The binder covers a surface of its target, a PAS domain-containing protein, where a helix and nearby loops present a hydrophobic patch bordered by charged, mostly acidic side chains. An 81-residue minibinder, it meets this surface with two helices.

Target: MRLLHDYWDILRGDRAFPNSSEIEVVDLPVSPGGVMLVDVAPNQMAFTLHWVGTDYVLWLRRDSTGLQLEDLPPSPNTVPFAQMLRRSADNGLPQTRSLPAVPSMTIPAAELVVLPLGGLDGKVARLLVGCAFDRKRRGLQVVG

Starting binder: SYALRRRIRDLAESLARLHELQRILQPGYVQSVERYQRDTGASGGVRAHQRSQIALKARILPGAARRIARVQRELDAARAA

This is the structural model for those sequences.
Amino acid sequence: MRLLHDYWDILRGDRAFPNSSEIEVVDLPVSPGGVMLVDVAPNQMAFTLHWVGTDYVLWLRRDSTGLQLEDLPPSPNTVPFAQMLRRSADNGLPQTRSLPAVPSMTIPAAELVVLPLGGLDGKVARLLVGCAFDRKRRGLQVVG
Amino acid sequence: SYALRRRIRDLAESLARLHELQRILQPGYVQSVERYQRDTGASGGVRAHQRSQIALKARILPGAARRIARVQRELDAARAA
Repeated sequence: MRLLHDYWDILRGDRAFPNSSEIEVVDLPVSPGGVMLVDVAPNQMAFTLHWVGTDYVLWLRRDSTGLQLEDLPPSPNTVPFAQMLRRSADNGLPQTRSLPAVPSMTIPAAELVVLPLGGLDGKVARLLVGCAFDRKRRGLQVVG
Repeated sequence: SYALRRRIRDLAESLARLHELQRILQPGYVQSVERYQRDTGASGGVRAHQRSQIALKARILPGAARRIARVQRELDAARAA
């Protein structure tokens, strides 16, 4: 996840953040499975999960592409995740956080980064999310 | 001192990540240039997009190199102190 943060930081240069048009998932220096793109509504009040990498299925407990954040199944992780998205959208700064596993719900531990991307009006219009999940659990899921 | 040793470790880790980033991105840049040179029959819109992607990657790689140089200088200075 620090690798994705470094990429974003180099790309933005002297700007507060890159424009969303400069980001394509296939060009990122990390696995697409750990990437999420979140659209920020023009009034900055709502988040839509525009594109969700396959590694997030266990963490979010469903395929979440196209859902609004508020429509996700509740878990101990949804509140801190929403807070990260809100903070990054509001202040235009990266957010990083480690979230613990929730074994009773089969939710892996996660290291998250949220990186703001700009729109046409210079406000945050999209959030680039990167996550590193417990690799042992990903291997078990693939087999199982 | 503990603080100095921690700074040296953090700088070395940052340097290793930046080298890894450079290693990942450089083949993609070369491939993008080769594809552009090969796809002479593509539409004007496709070629404009291809040029934008090449320009983007051409900006990122020198940016990574400049950051590597800066972090290397800071690491060298910290080790000399």

All structures and binding outcomes here are computed predictions, with no affinity measurements behind them. Each trial alters the baseline, meaning the best design so far.

## Trial 1: Position 49

Suppose someone swaps in H49->N. Is that an upgrade for binding?

Prediction: No, a downgrade. H49, on binder helix 2, only grazes target E24, yet the asparagine variant has no reliable modelled placement. So faint a contact does not explain the loss. H49 stays.

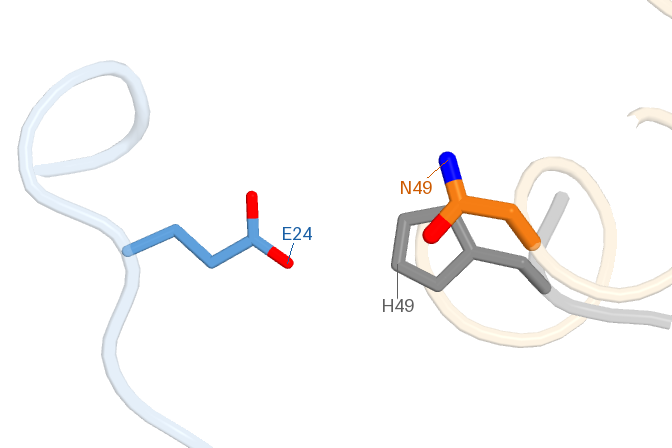
H49->N beside target E24, with the old side chain gray, the new one orange and the target blue. In every panel, a dashed line is a polar contact in that particular model; only those that persist from model to model count as bonds in the text.

## Trial 2: Position 60

Does the I60->F variant bind less well than the baseline?

Prediction: Yes, less well. I60, on binder helix 2, rests against target Y7 and L11. Phenylalanine also reaches target I10, but binder R67 stops packing against target D9. The ring may be too bulky, and I60 stays.

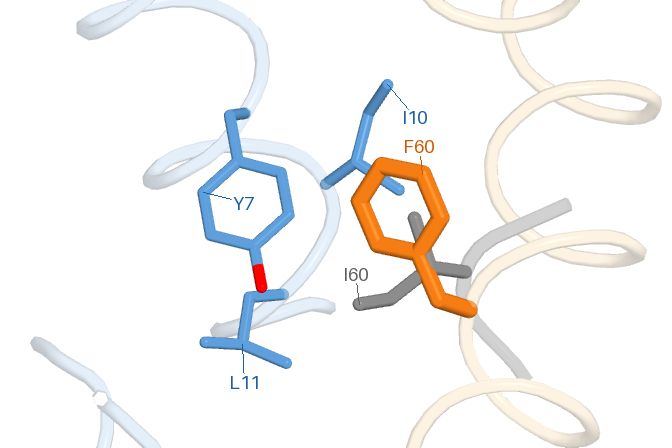
I60->F with target Y7, I10 and L11.

## Trial 3: Positions 17 and 57

If we make R17->Q and K57->Y, do we lose affinity?

Prediction: No, affinity is kept. On binder helix 1, Q17 still touches target R2, shedding both arginine's like-charge encounter there and its salt bridge to target D6. On helix 2, Y57 gives up lysine's bridge to target D27, which binder L56 now touches. Gains and losses may cancel, and neither swap is kept.

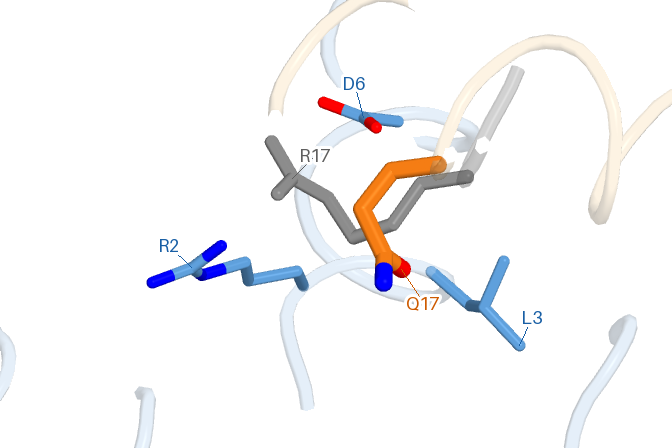
R17->Q with target R2, L3 and D6.

## Trial 4: Position 53

Suppose we swap in Q53->R. Is that an upgrade?

Prediction: Yes, a large upgrade. Q53, on binder helix 2, merely brushes target E24 and D27. Arginine forms salt bridges with both, lies against E24 and hydrogen-bonds to the backbone of target E22. Its length and positive charge appear well suited to this acidic border. R53 joins the baseline.

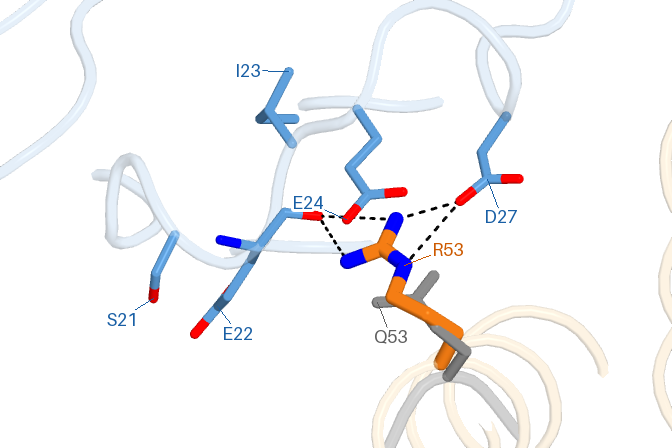
Q53->R with target E22, E24 and D27.

## Trial 5: Positions 60 and 74

Does the variant with I60->V and E74->Q bind less well?

Prediction: No, it binds better. Valine preserves isoleucine's contacts with target Y7 and L11 in less space. Position 74, farther along binder helix 2, makes no lasting contact before or after. An easier fit or reduced negative charge could help, but the effects cannot be separated. Both swaps carry forward.

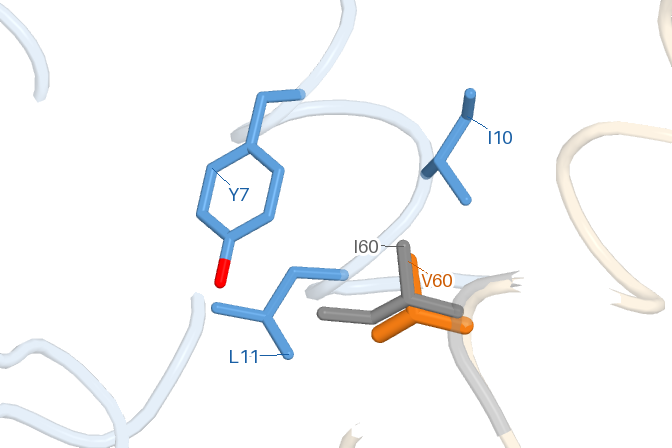
I60->V with target Y7, I10 and L11.

## Trial 6: Position 64

If we make A64->Y, do we lose affinity?

Prediction: Yes, affinity falls sharply. A64, on binder helix 2, lightly touches target I10. With tyrosine, the binder cannot be placed reliably, suggesting too little room for a ring. A64 stays.

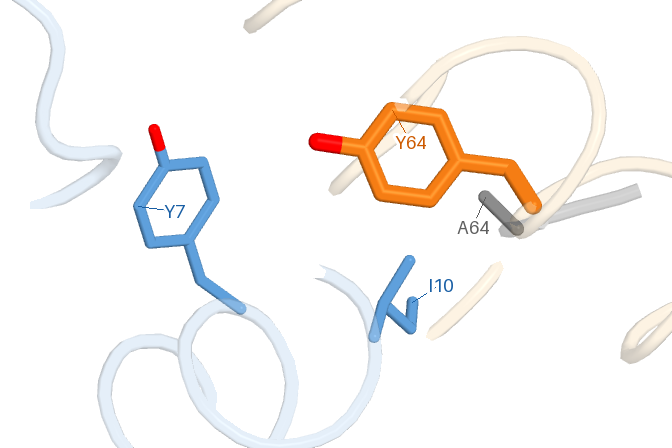
A64->Y with target Y7 and I10.

## Trial 7: Position 64

Would swapping in A64->F be an upgrade?

Prediction: No, a large downgrade. Phenylalanine presses against target I10, which alanine only skims, but binder L21 loses contact with target Y7. Since both aromatic swaps fare badly, bulk is a likelier cause than tyrosine's hydroxyl. The baseline stands.

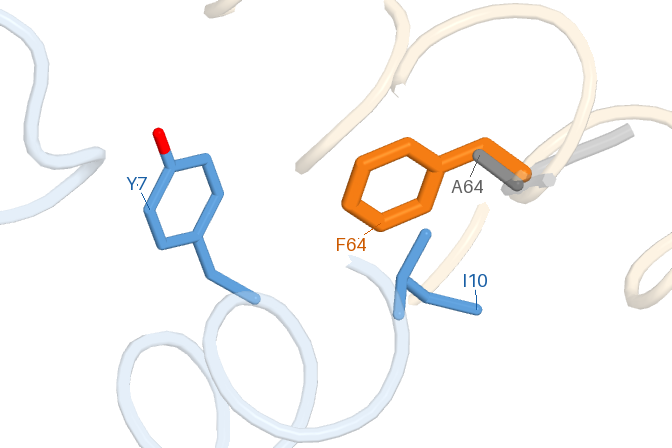
A64->F with target Y7 and I10.

## Trial 8: Positions 24 and 64

Does the variant with I24->Y and A64->Y bind less well?

Prediction: Yes, far less well. In the baseline, I24 on binder helix 1 meets target P29, and A64 grazes target I10. The variant has no dependable bound arrangement. A64->Y is damaging alone, so the effect of I24->Y remains unknown. Both are dropped.

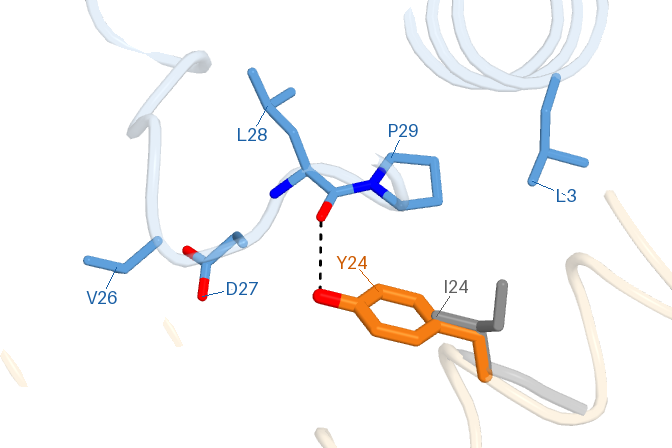
I24->Y with target L3, D27 and P29.

## Trial 9: Positions 21 and 25

If we make L21->F and L25->V, do we lose affinity?

Prediction: Yes, affinity falls steeply. On binder helix 1, L21 nestles among target L3, D6, Y7 and P29, while L25 touches Y7. Enlarging one and shortening the other leaves the binder's placement uncertain. Either swap could spoil a close hydrophobic fit, and both leucines stay.

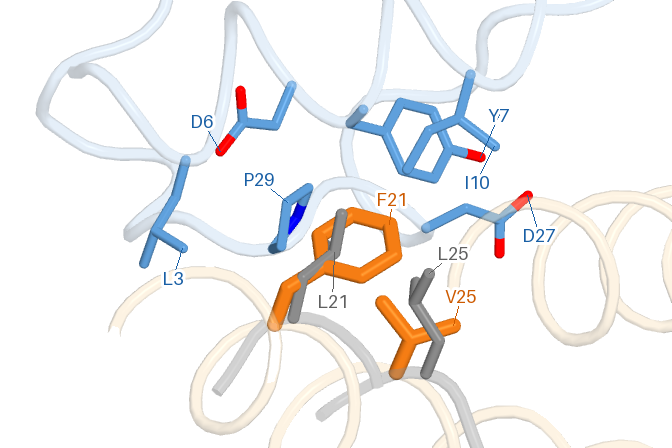
L21->F and L25->V with target L3, D6, Y7 and P29.

## Trial 10: Position 62

Suppose someone swaps in P62->S. Is that an upgrade?

Prediction: Yes, an upgrade. Neither residue steadily touches the target, but binder L25 now reaches target P29, and binder V60 reaches target I10. Proline interrupts helical hydrogen bonding, so replacing it may let binder helix 2 settle more favorably. S62 joins the baseline.

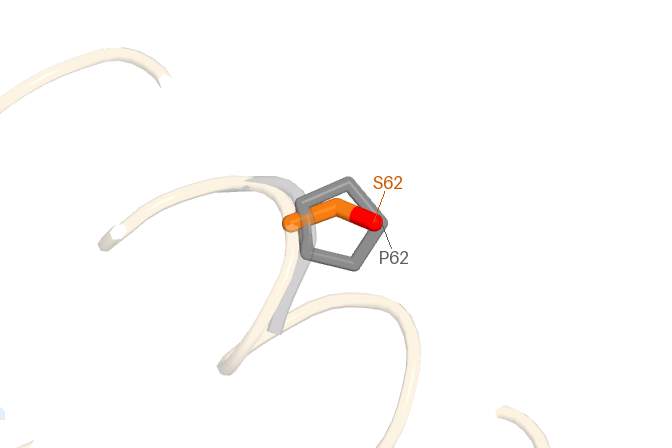
P62->S, with no target residue near enough to draw.

## Trial 11: Position 59

Does the R59->D variant bind less well than the baseline?

Prediction: No, about as well. R59, on binder helix 2, forms a salt bridge with target E22 and a hydrogen bond to the backbone of target L11, but sits near the target's positive R15. Aspartate keeps none of these contacts. Relief from repulsion may offset the lost bonds. R59 stays.

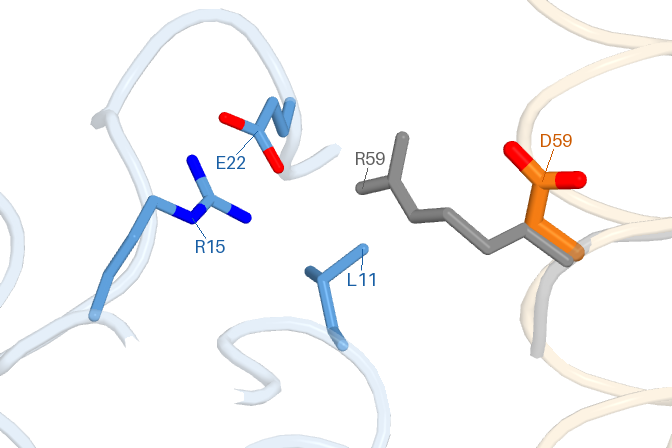
R59->D with target L11, R15 and E22.

## Trial 12: Position 25

If we make L25->E, do we lose affinity?

Prediction: Yes, a great deal. Binder L25 lies against target Y7 and P29, whereas glutamate yields no trustworthy complex. Burying a negative charge against these rings is probably costly. L25 stays.

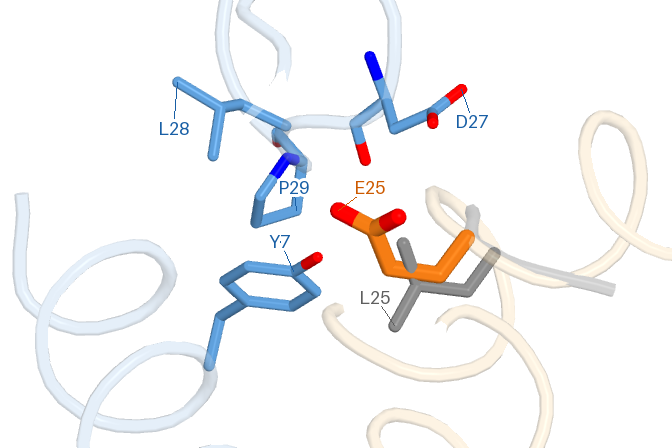
L25->E, overlaid on the baseline's pose, with target Y7, D27, L28 and P29.

## Trial 13: Position 19

Would swapping in H19->I be an upgrade?

Prediction: No, more of a wash. Neither side chain makes a lasting target contact from this spot on binder helix 1, which likely explains the indifference. H19 stays.

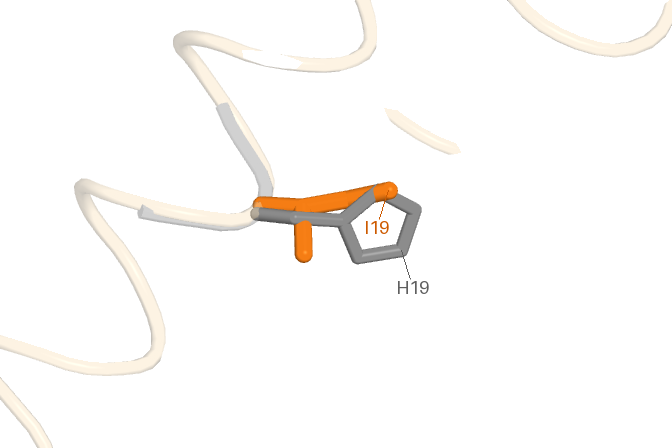
H19->I, with no target residue near enough to draw.

## Trial 14: Position 49

Does the H49->Y variant bind less well than the baseline?

Prediction: No, about as well. Tyrosine turns histidine's faint touch on target E24 into a hydrogen bond, while binder R53 loses its salt bridge to that residue. The two may compete for one partner. H49 stays.

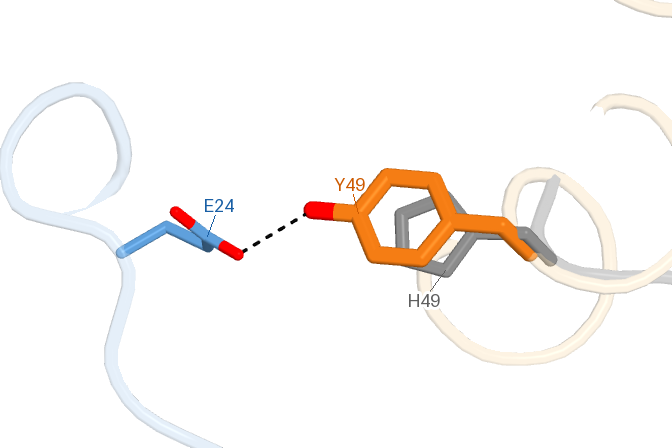
H49->Y with target E24.

## Trial 15: Positions 56 and 60

If we make L56->E and V60->Y, do we lose affinity?

Prediction: Yes, affinity drops sharply. On binder helix 2, L56 contacts target L11 and E22, while V60 covers target Y7, I10 and L11. The variant finds no convincing placement. Repulsion from target E22 or crowding by the ring could be responsible. Neither swap is kept.

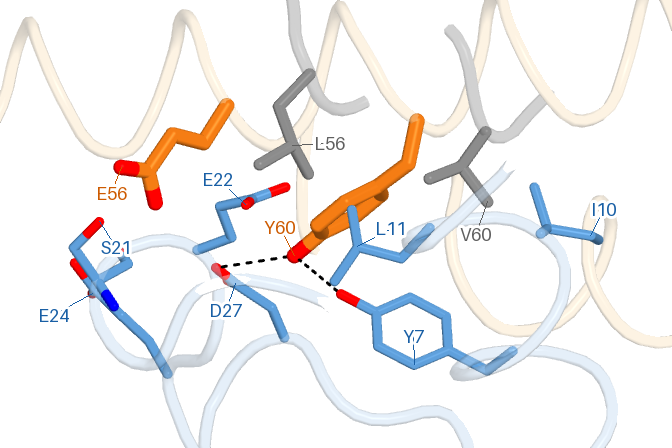
L56->E and V60->Y with target Y7, I10, L11 and E22.

## Trial 16: Positions 60 and 63

Suppose we swap in V60->H and G63->F. Is that an upgrade?

Prediction: No, a large downgrade. Histidine retains target L11 and hydrogen-bonds to target E22, but loses valine's contacts with Y7 and I10. A turn along binder helix 2, phenylalanine meets target I10, L11 and G13, where glycine only brushes I10.

Elsewhere, binder L18 and L21 gain target I10, binder E20 loses target L3, and binder L25 loses target P29. Binder R53 moves its hydrogen bond from the target backbone at E22 to S21. The added bulk seems to shift the whole interface, though neither swap can be singled out. Both are dropped.

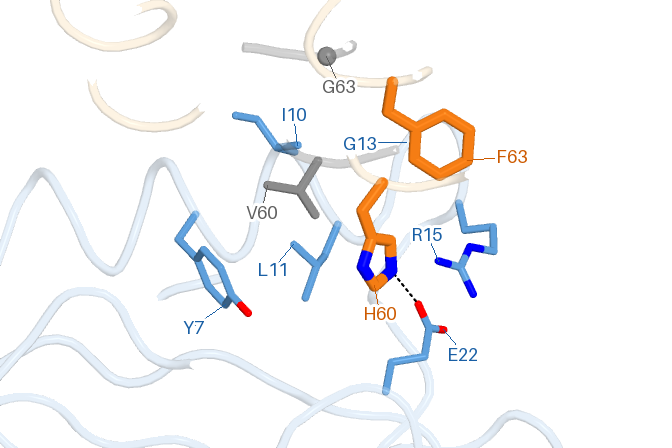
V60->H and G63->F with target Y7, I10, L11, G13 and E22.

## What this target wants

The best design carries Q53->R, I60->V, P62->S and E74->Q, and is predicted to bind far better than the start.

Final binder: SYALRRRIRDLAESLARLHELQRILQPGYVQSVERYQRDTGASGGVRAHQRSRIALKARVLSGAARRIARVQRQLDAARAA

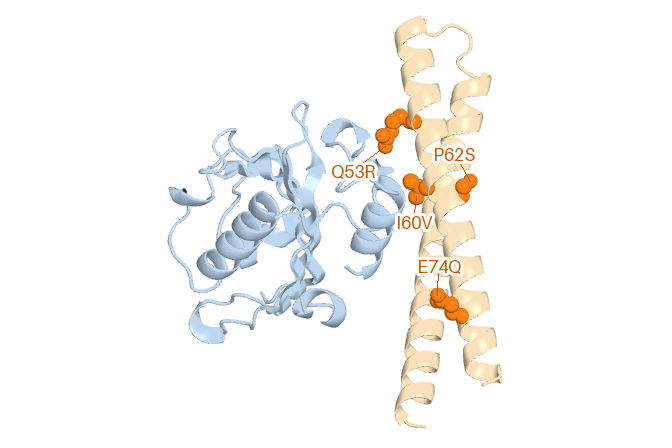
The final complex, with the target pale blue, the binder pale orange and side chains that differ from the start as orange spheres.

The predictions favor aliphatic side chains at binder positions 21, 24, 25, 56 and 60, covering target L3, Y7, I10, L11 and P29. Beside that patch, they favor arginine at binder position 53, facing target E24 and D27. They also prefer a small residue at 64 and serine over proline at 62.

Binder R17, K57, R59 and R67 add modelled salt bridges, although the replacements tried at 17, 57 and 59 leave predicted binding about the same. The predictions argue against aromatic rings at binder positions 60 and 64, negative charge at 25 and asparagine at 49. Rings at 21 or 63 and glutamate at 56 are also suspect, but appear only in paired swaps.